Side-chain substitutions in a minibinder against a NIPSNAP family protein

The target was a NIPSNAP family protein from a Planctomycetota bacterium.

Target sequence: MSVVTVLAMGAMALIAGQGAKDAVTKEGKTVAKAFELRIYHTHPGRMPALEKRFIDHSNGLLEKHGMKLMGFWKPVPAPEGGDTVLIYLVEHASREAADKSWDAFRKDEAWLKARAESEKDGPIVKKVDVQWWGATPYSALR

Starting binder: MTKKEFDKFWEEILKLAKKYGFTDEQKSQFVVLATRITPENPKDFKKNVEKAAKIVKDGEFKVPEDEN

Predicted structure:
């Protein structure tokens, strides 16, 4: 459902199932990219495990499934509860592409194993907040 | 849980997912639940893995969307 509403920048052809590189407006412009901001909140003391999982497993698996990693950040200064917040931004070719990428990622056995191994001594993630953004024409990331 | 124990745990995960014919969604639910309850008794992980499989088979566990 939500992937069908990707078209925010003008009239465009909805080319379901063809992938983001084939989607264009009627003026021949590509479908607008979708930027996904993910805000991870860890349980106390679990940030090292989260970062190790990203470095060793998640980053490669996210990219395997068509998600472009634009950056990882932490709050400055650190939250009062310590090093428990990590933000990263993902570029998707479209909102529809994002749904397909996440569905494939969540079912990937390599990911399921990496997640289980990272949590063999307890949960890492308390919650993840997600926001969806579109780029302006003047943004360096567009 | 030790690396050796995790490897055995993972073997059991794959075995039971196949035995019960879990869909991809059920396998994801199963892995999450089994991982959460196994640290309580890691040396007897087979009981915990079977318990998790039964809960998922019965439709009693869903992975919260915000934990992906």
């Amino acid at each position: 459902m939500s992937v069908v509403t990707v078209l925010a920048m003008g009239a465009m052809a909805l080319i379901a199932g063809q992938g983001a590189k084939d989607a264009v407006t009627k003026e021949g412009k590509t479908v607008a990219k979708a930027f996904e901001l993910r805000i991870y909140h860890t349980h106390p003391g679990r940030m090292p495990a989260l970062e190790k999982r990203f470095i060793d497993h998640s980053n490669g698996l996210l990219e395997k499934h068509g998600m472009k990693l634009m950056g990882f950040w932490k709050p400055v200064p650190a939250p009062e509860g310590g090093d428990t917040v990590l933000i990263y931004l993902v570029e998707h070719a479209s909102r529809e592409a994002a749904d397909k990428s996440w569905d494939a990622f969540r079912k990937d056995e390599a990911w399921l194993k990496a997640r289980a191994e990272s949590e063999k001594d307890g949960p890492i993630v308390k919650k993840v907040d997600v926001q969806w953004w579109g780029a302006t024409p003047y943004s360096a990331l567009r | 849980m030790t690396k050796k124990e995790f490897d055995k745990f993972w073997e059991e995960i794959l075995k039971l997912a196949k035995k019960y014919g879990f869909t991809d969604e059920q396998k994801s639910q199963f892995v999450v639940l089994a991982t959460r309850i196994t640290p309580e008794n890691p040396k007897d992980f087979k009981k915990n893995v079977e318990k998790a499989a039964k809960i998922v088979k019965d439709g009693e566990f869903k992975v919260p969307e915000d934990e992906n």

All structures and binding changes here were computed from modelled interfaces, and none was measured.

1. Relative to the starting design, our first reference, W10F was predicted to disfavor complex formation. In the binder's first helix, the smaller ring still met the target's L112, K113 and A116, but binder M1 let go of target K120 and D121. Tryptophan may have seated the helix better, though the ring's own contacts did not explain the loss.

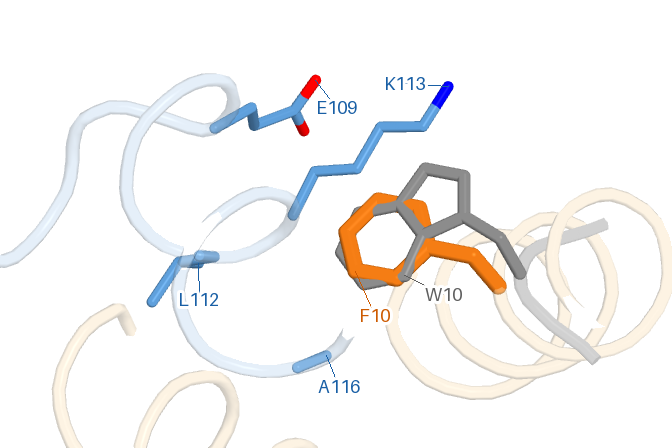
W10F beside target E109, L112, K113 and A116, with the old side chain gray, the new one orange and target residues blue. Only one of the repeated predictions is pictured each time, with dashes for its possible hydrogen bonds; the description keeps to bonds found in a majority of the models.

2. P39A was expected to strengthen binding. Proline, in the binder's second helix, had only grazed the target's K120 and G122, whereas alanine settled against D121. Removing the rigid ring may have let the helix fit this target loop more closely. Elsewhere, binder E67 reached target R115, while K27 lost its salt bridge to target E109. This mutant became the reference.

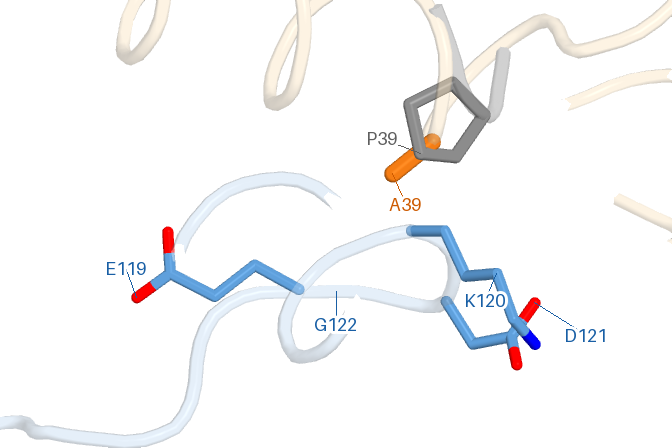
P39A beside target E119, K120, D121 and G122.

3. When M1R+D24Q+T35I was introduced, the modelled complex was much weaker. Arginine at the binder's N-terminus lost methionine's packing and backbone hydrogen bonds at target K120 and D121. In the second helix, neutral glutamine gave up the salt bridge to target K107, while isoleucine kept threonine's neighbors, A116 and E119, and added K120. No single substitution could be blamed.

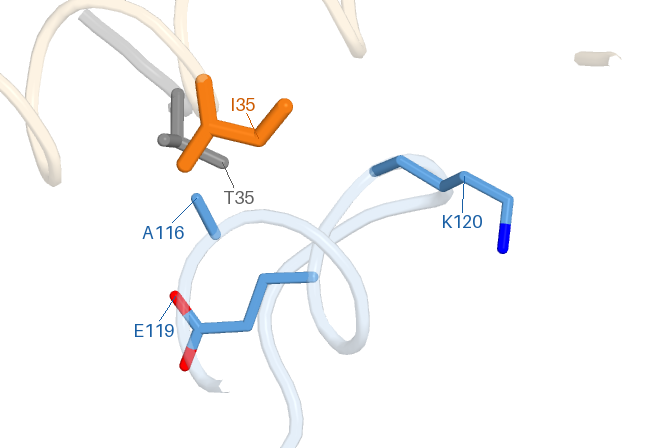
T35I beside target A116, E119 and K120.

4. With F6Y, predicted affinity fell far below the reference. Phenylalanine in the first helix had lain against the target's K113, A116, E117 and K120. Tyrosine hydrogen-bonded to the K113 backbone but lost K120, and binder M1 came away from the target. The added hydroxyl probably suited this snug site poorly, even with a partner.

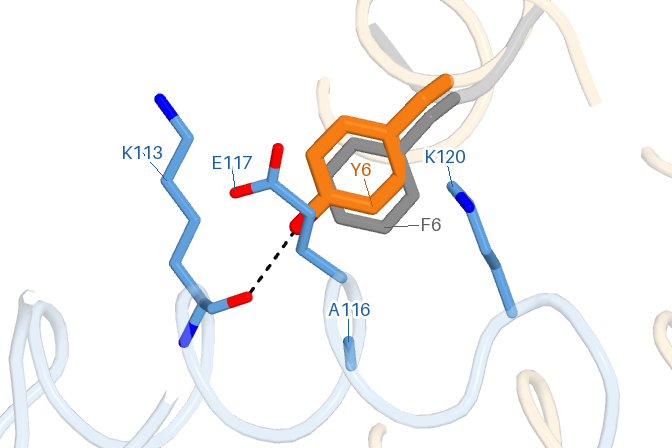
F6Y beside target K113, A116, E117 and K120.

5. F6L underperformed the reference in the predictions. Leucine held only target K120, abandoning K113, A116 and E117, and binder M1 again detached. Being hydrophobic was apparently not enough, and the site seemed to want phenylalanine's broad, flat face.

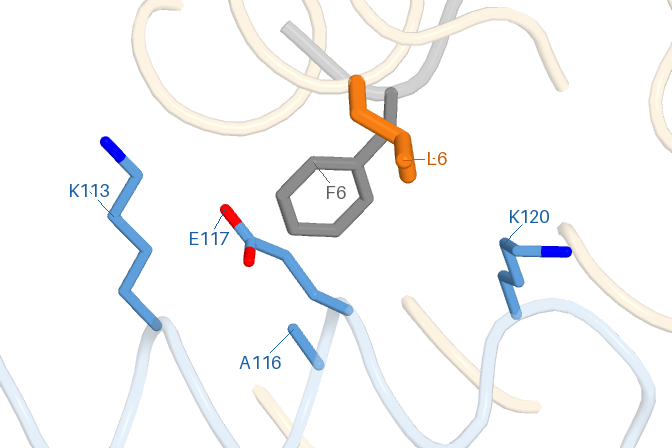
F6L beside target K113, A116, E117 and K120.

6. The computed effect of K3Y+V31L+R36E on binding was strongly negative. Tyrosine in the first helix gained packing against target E117 and K120. In the second, leucine met target L112 as valine had, and glutamate removed a positive charge near target R115 without finding a steady partner. Binder W10 slipped off target A116, but the contacts hardly explained so large a drop.

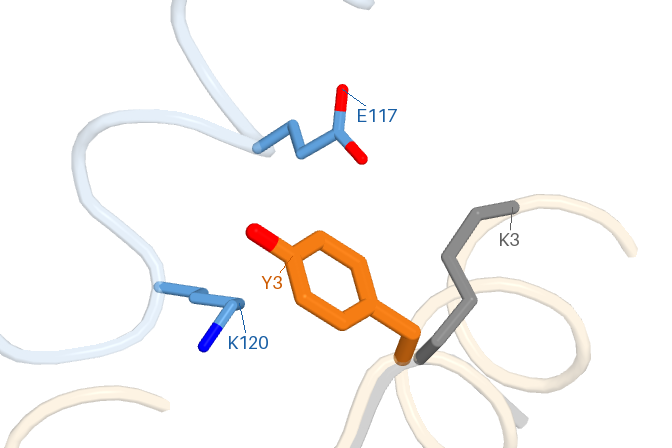
K3Y beside target E117 and K120.

7. F6Y+V31P+D66I seemed, in the model, to disfavor the complex. The binder shifted, leaving tyrosine only brushing target K113 and proline scarcely reaching L112 and A116. In the binder's C-terminal tail, isoleucine traded a backbone hydrogen bond to target R38 for contact with V128. Proline can distort a helix, but F6Y had already been costly alone, so the loss could not be pinned on V31P.

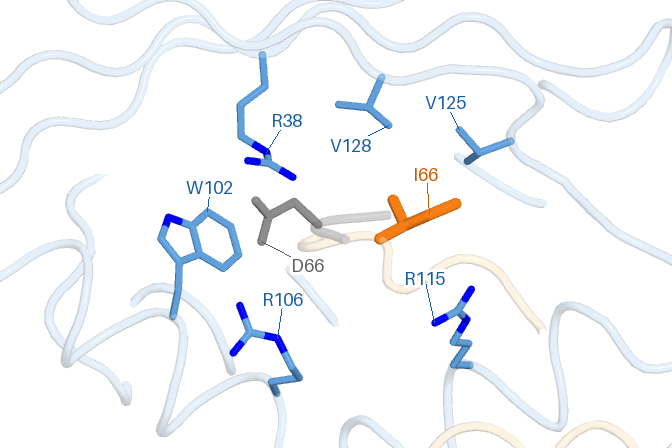
D66I beside target R38, W102, R106, R115, V125 and V128.

8. D24Y was expected to weaken binding. Tyrosine still rested against the target's K107 but could not form aspartate's salt bridge. Binder K27 regained its pairing with target E109, yet the charge at position 24 apparently mattered more than that or the added bulk.

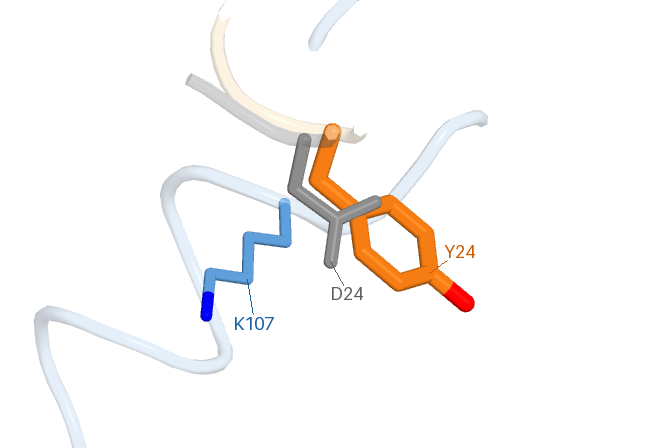
D24Y beside target K107.

9. Introducing K27S+A39K+E67S made the predicted complex much weaker. Serine 27, like the lysine before it, only skimmed target L112. Lysine 39 reached target D121 and G122, while neighboring binder T35 lost target A116. Serine 67 surrendered the tail's salt bridge and packing with target R115. Crowding at position 39 was one possible cause, but it was not isolated.

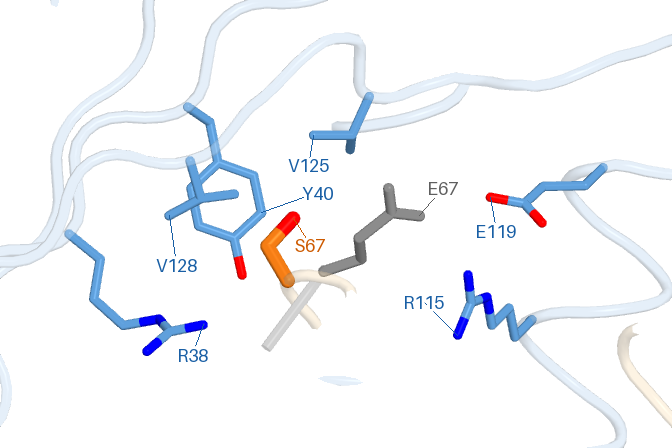
E67S beside target R38, Y40, R115, E119, V125 and V128.

10. For K3R+A39F+E67M, computed affinity diminished. Arginine gained a salt bridge to target E117, and methionine swapped the one to R115 for a backbone hydrogen bond. Phenylalanine lay against target G122 and P123 instead of D121, and binder T35 lost target E119. Again a bulky residue 39 accompanied a loss, and again it had company.

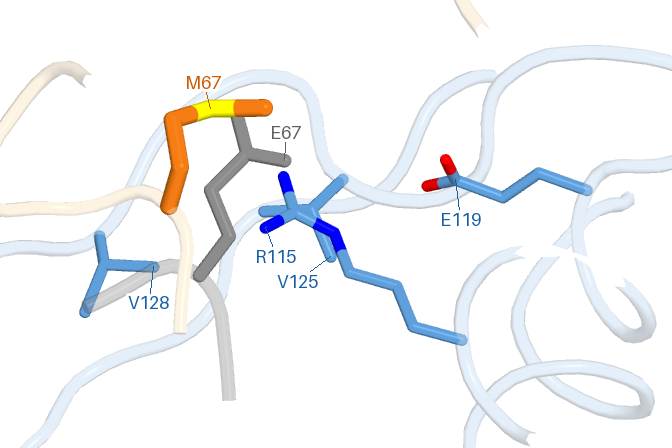
E67M beside target R115, E119, V125 and V128.

11. E67I roughly matched the reference in predicted binding. Isoleucine made only glancing contact with the target's R38, W111 and R115, so glutamate's salt bridge to R115 appeared dispensable. Exposed ion pairs often gain little over contact with water. The reference was kept.

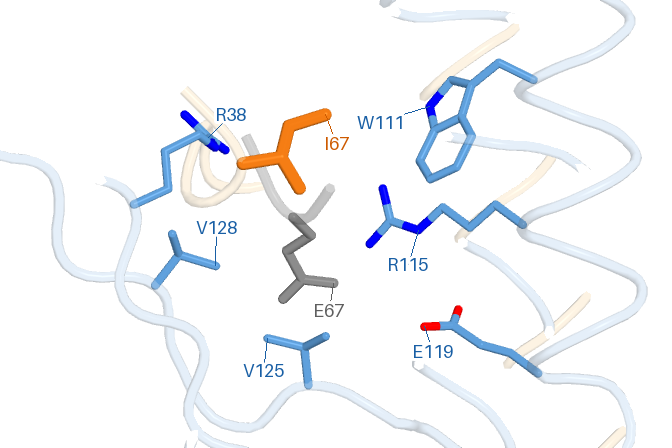
E67I beside target R38, W111, R115, E119, V125 and V128.

12. The modelled effect of E65K was about neutral. This tail glutamate had no steady partner, and lysine merely brushed the target's R106. Reversing the charge probably mattered little because the position was so loosely engaged, and the substitution was not retained.

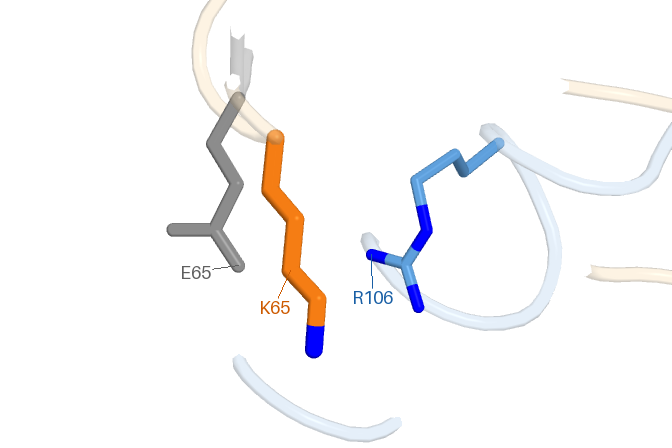
E65K beside target R106.

13. Relative to the reference, N68D left predicted complex formation essentially unaffected. The binder's last residue kept its backbone hydrogen bond to target Y40. Aspartate gained salt bridges to target R106 and R115, but lost asparagine's hydrogen bonds to R53 and S58 and its packing with F54, F105 and W111. The exchange looked even, and asparagine stayed.

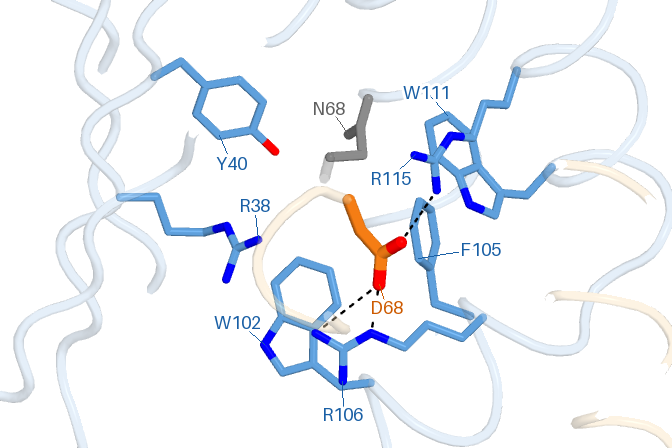
N68D beside target R38, Y40, W102, F105, R106, W111 and R115.

14. W10F, now on the P39A background, was expected to leave binding about unchanged. Phenylalanine kept target L112, K113 and A116 and added E109, while binder D7 and K27 formed salt bridges to target K113 and E109. These gains may have offset the smaller ring. Binder M1 detached here too, so that event did not always signal a penalty. Tryptophan stayed.

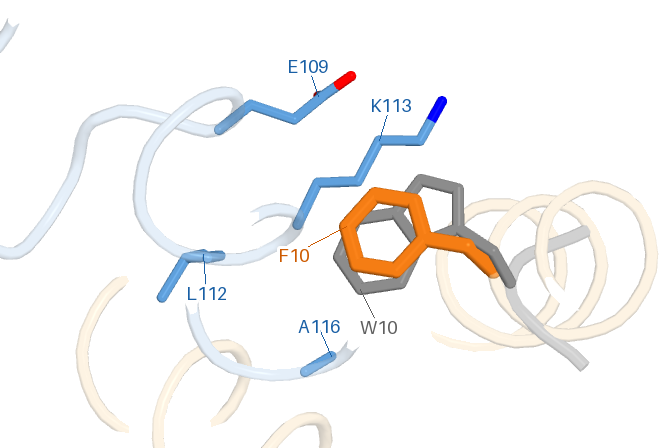
W10F beside target E109, L112, K113 and A116.

15. With K3R+R36D+E67L, the modelled complex was hardly different. Arginine paired with target E117. Aspartate turned repulsion from target R115 into a salt bridge but sat near the negative E119, and leucine gave up the tail's bridge to R115. Gains and losses may have cancelled, and the reference stood.

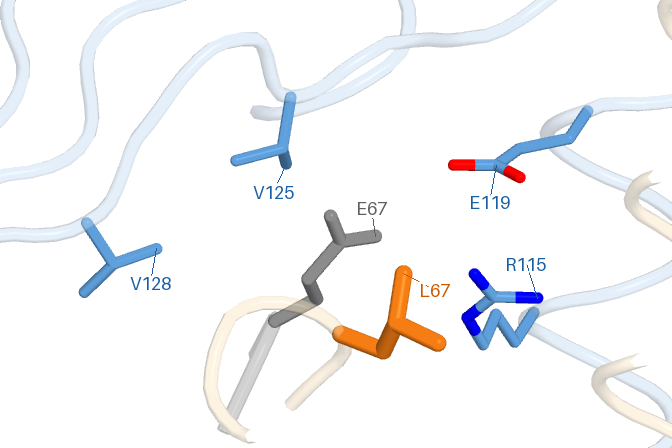
E67L beside target R115, E119, V125 and V128.

16. With S28E+E65K+E67I, predicted affinity improved. Serine in the second helix had scarcely reached target L112, but glutamate lay against L112 and R106 and formed salt bridges with R106 and R115. In the tail, residues 65 and 67 made backbone hydrogen bonds to those same arginines, and isoleucine met target V125. Since E65K and E67I had each been neutral alone, S28E was the likeliest contributor, although it was never tested singly and the substitutions may have cooperated. All three entered the reference.

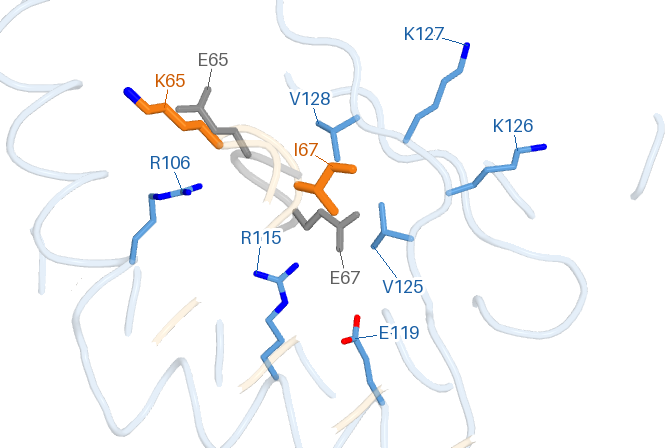
E67I and E65K beside target R106, R115, E119, V125, K126, K127 and V128.

17. D66N performed about as well as the new reference in the predictions. Asparagine preserved the backbone hydrogen bond to target R38 and exchanged packing against V130 for a hydrogen bond to the V128 backbone. The tail's hold here apparently did not need a negative charge. Aspartate was kept.

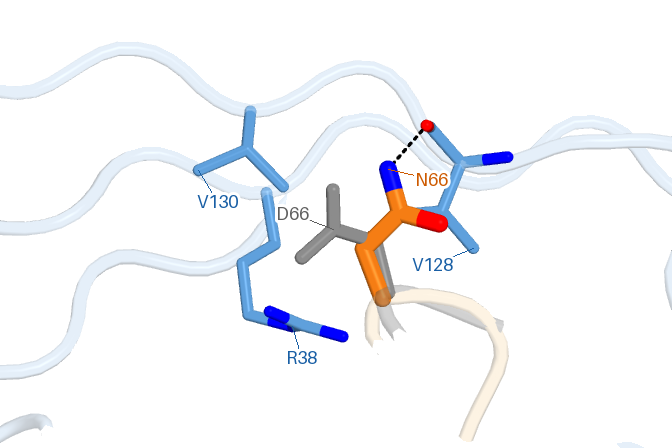
D66N beside target R38, V128 and V130.

18. The computed effect of W10F+D58A+D66N was roughly neutral. Phenylalanine again added target E109 to tryptophan's contacts, and asparagine kept the backbone bond to target R38. Position 58, in the binder's third helix, had no steady target contact before or after. With the main contacts preserved, the reference remained in place.

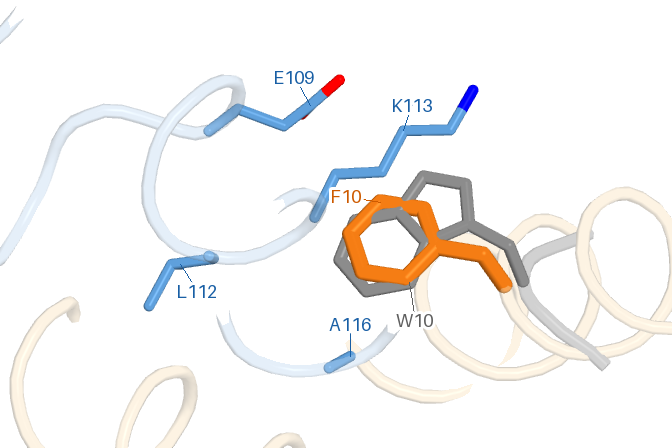
W10F beside target E109, L112, K113 and A116.

The best design carried S28E+P39A+E65K+E67I. It was predicted to bind far better than the start, with a confidently modelled interface.

Final binder: MTKKEFDKFWEEILKLAKKYGFTDEQKEQFVVLATRITAENPKDFKKNVEKAAKIVKDGEFKVPKDIN

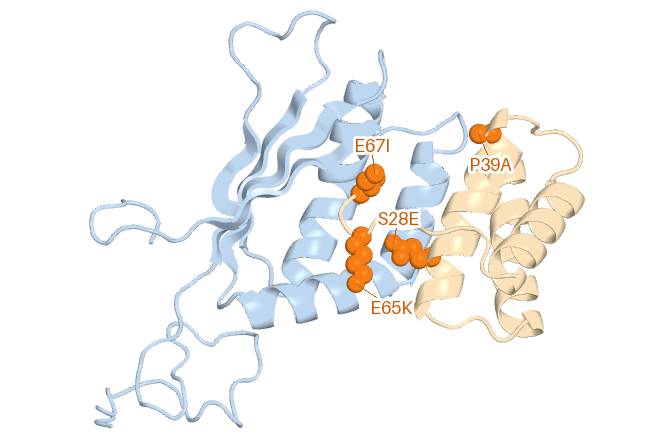
The whole final complex, with the target pale blue, the binder pale orange and side chains differing from the start as orange spheres.

What did this target want? The predictions favored a close-fitting surface along its helix from L112 to E119, supplied by binder F6, W10, V31, V32 and T35. Position 6 preferred phenylalanine to either tyrosine or leucine. Position 10 was well served by tryptophan, with phenylalanine tolerated on later backgrounds. At the adjoining target loop, M1 lay against K120, and a small alanine at position 39 suited D121.

The predictions also favored acidic side chains on the second helix facing the target's positive charges: D24 at K107 and, probably, E28 between R106 and R115. The tail, positions 65 to 68, held on largely through backbone hydrogen bonds to target R38, Y40, R53, R106 and R115, and accepted several changes of charge. The clearest things to avoid were replacing F6 and removing the charge of D24. Bulk at position 39 and proline at 31 were also suspect, though tested only alongside other substitutions.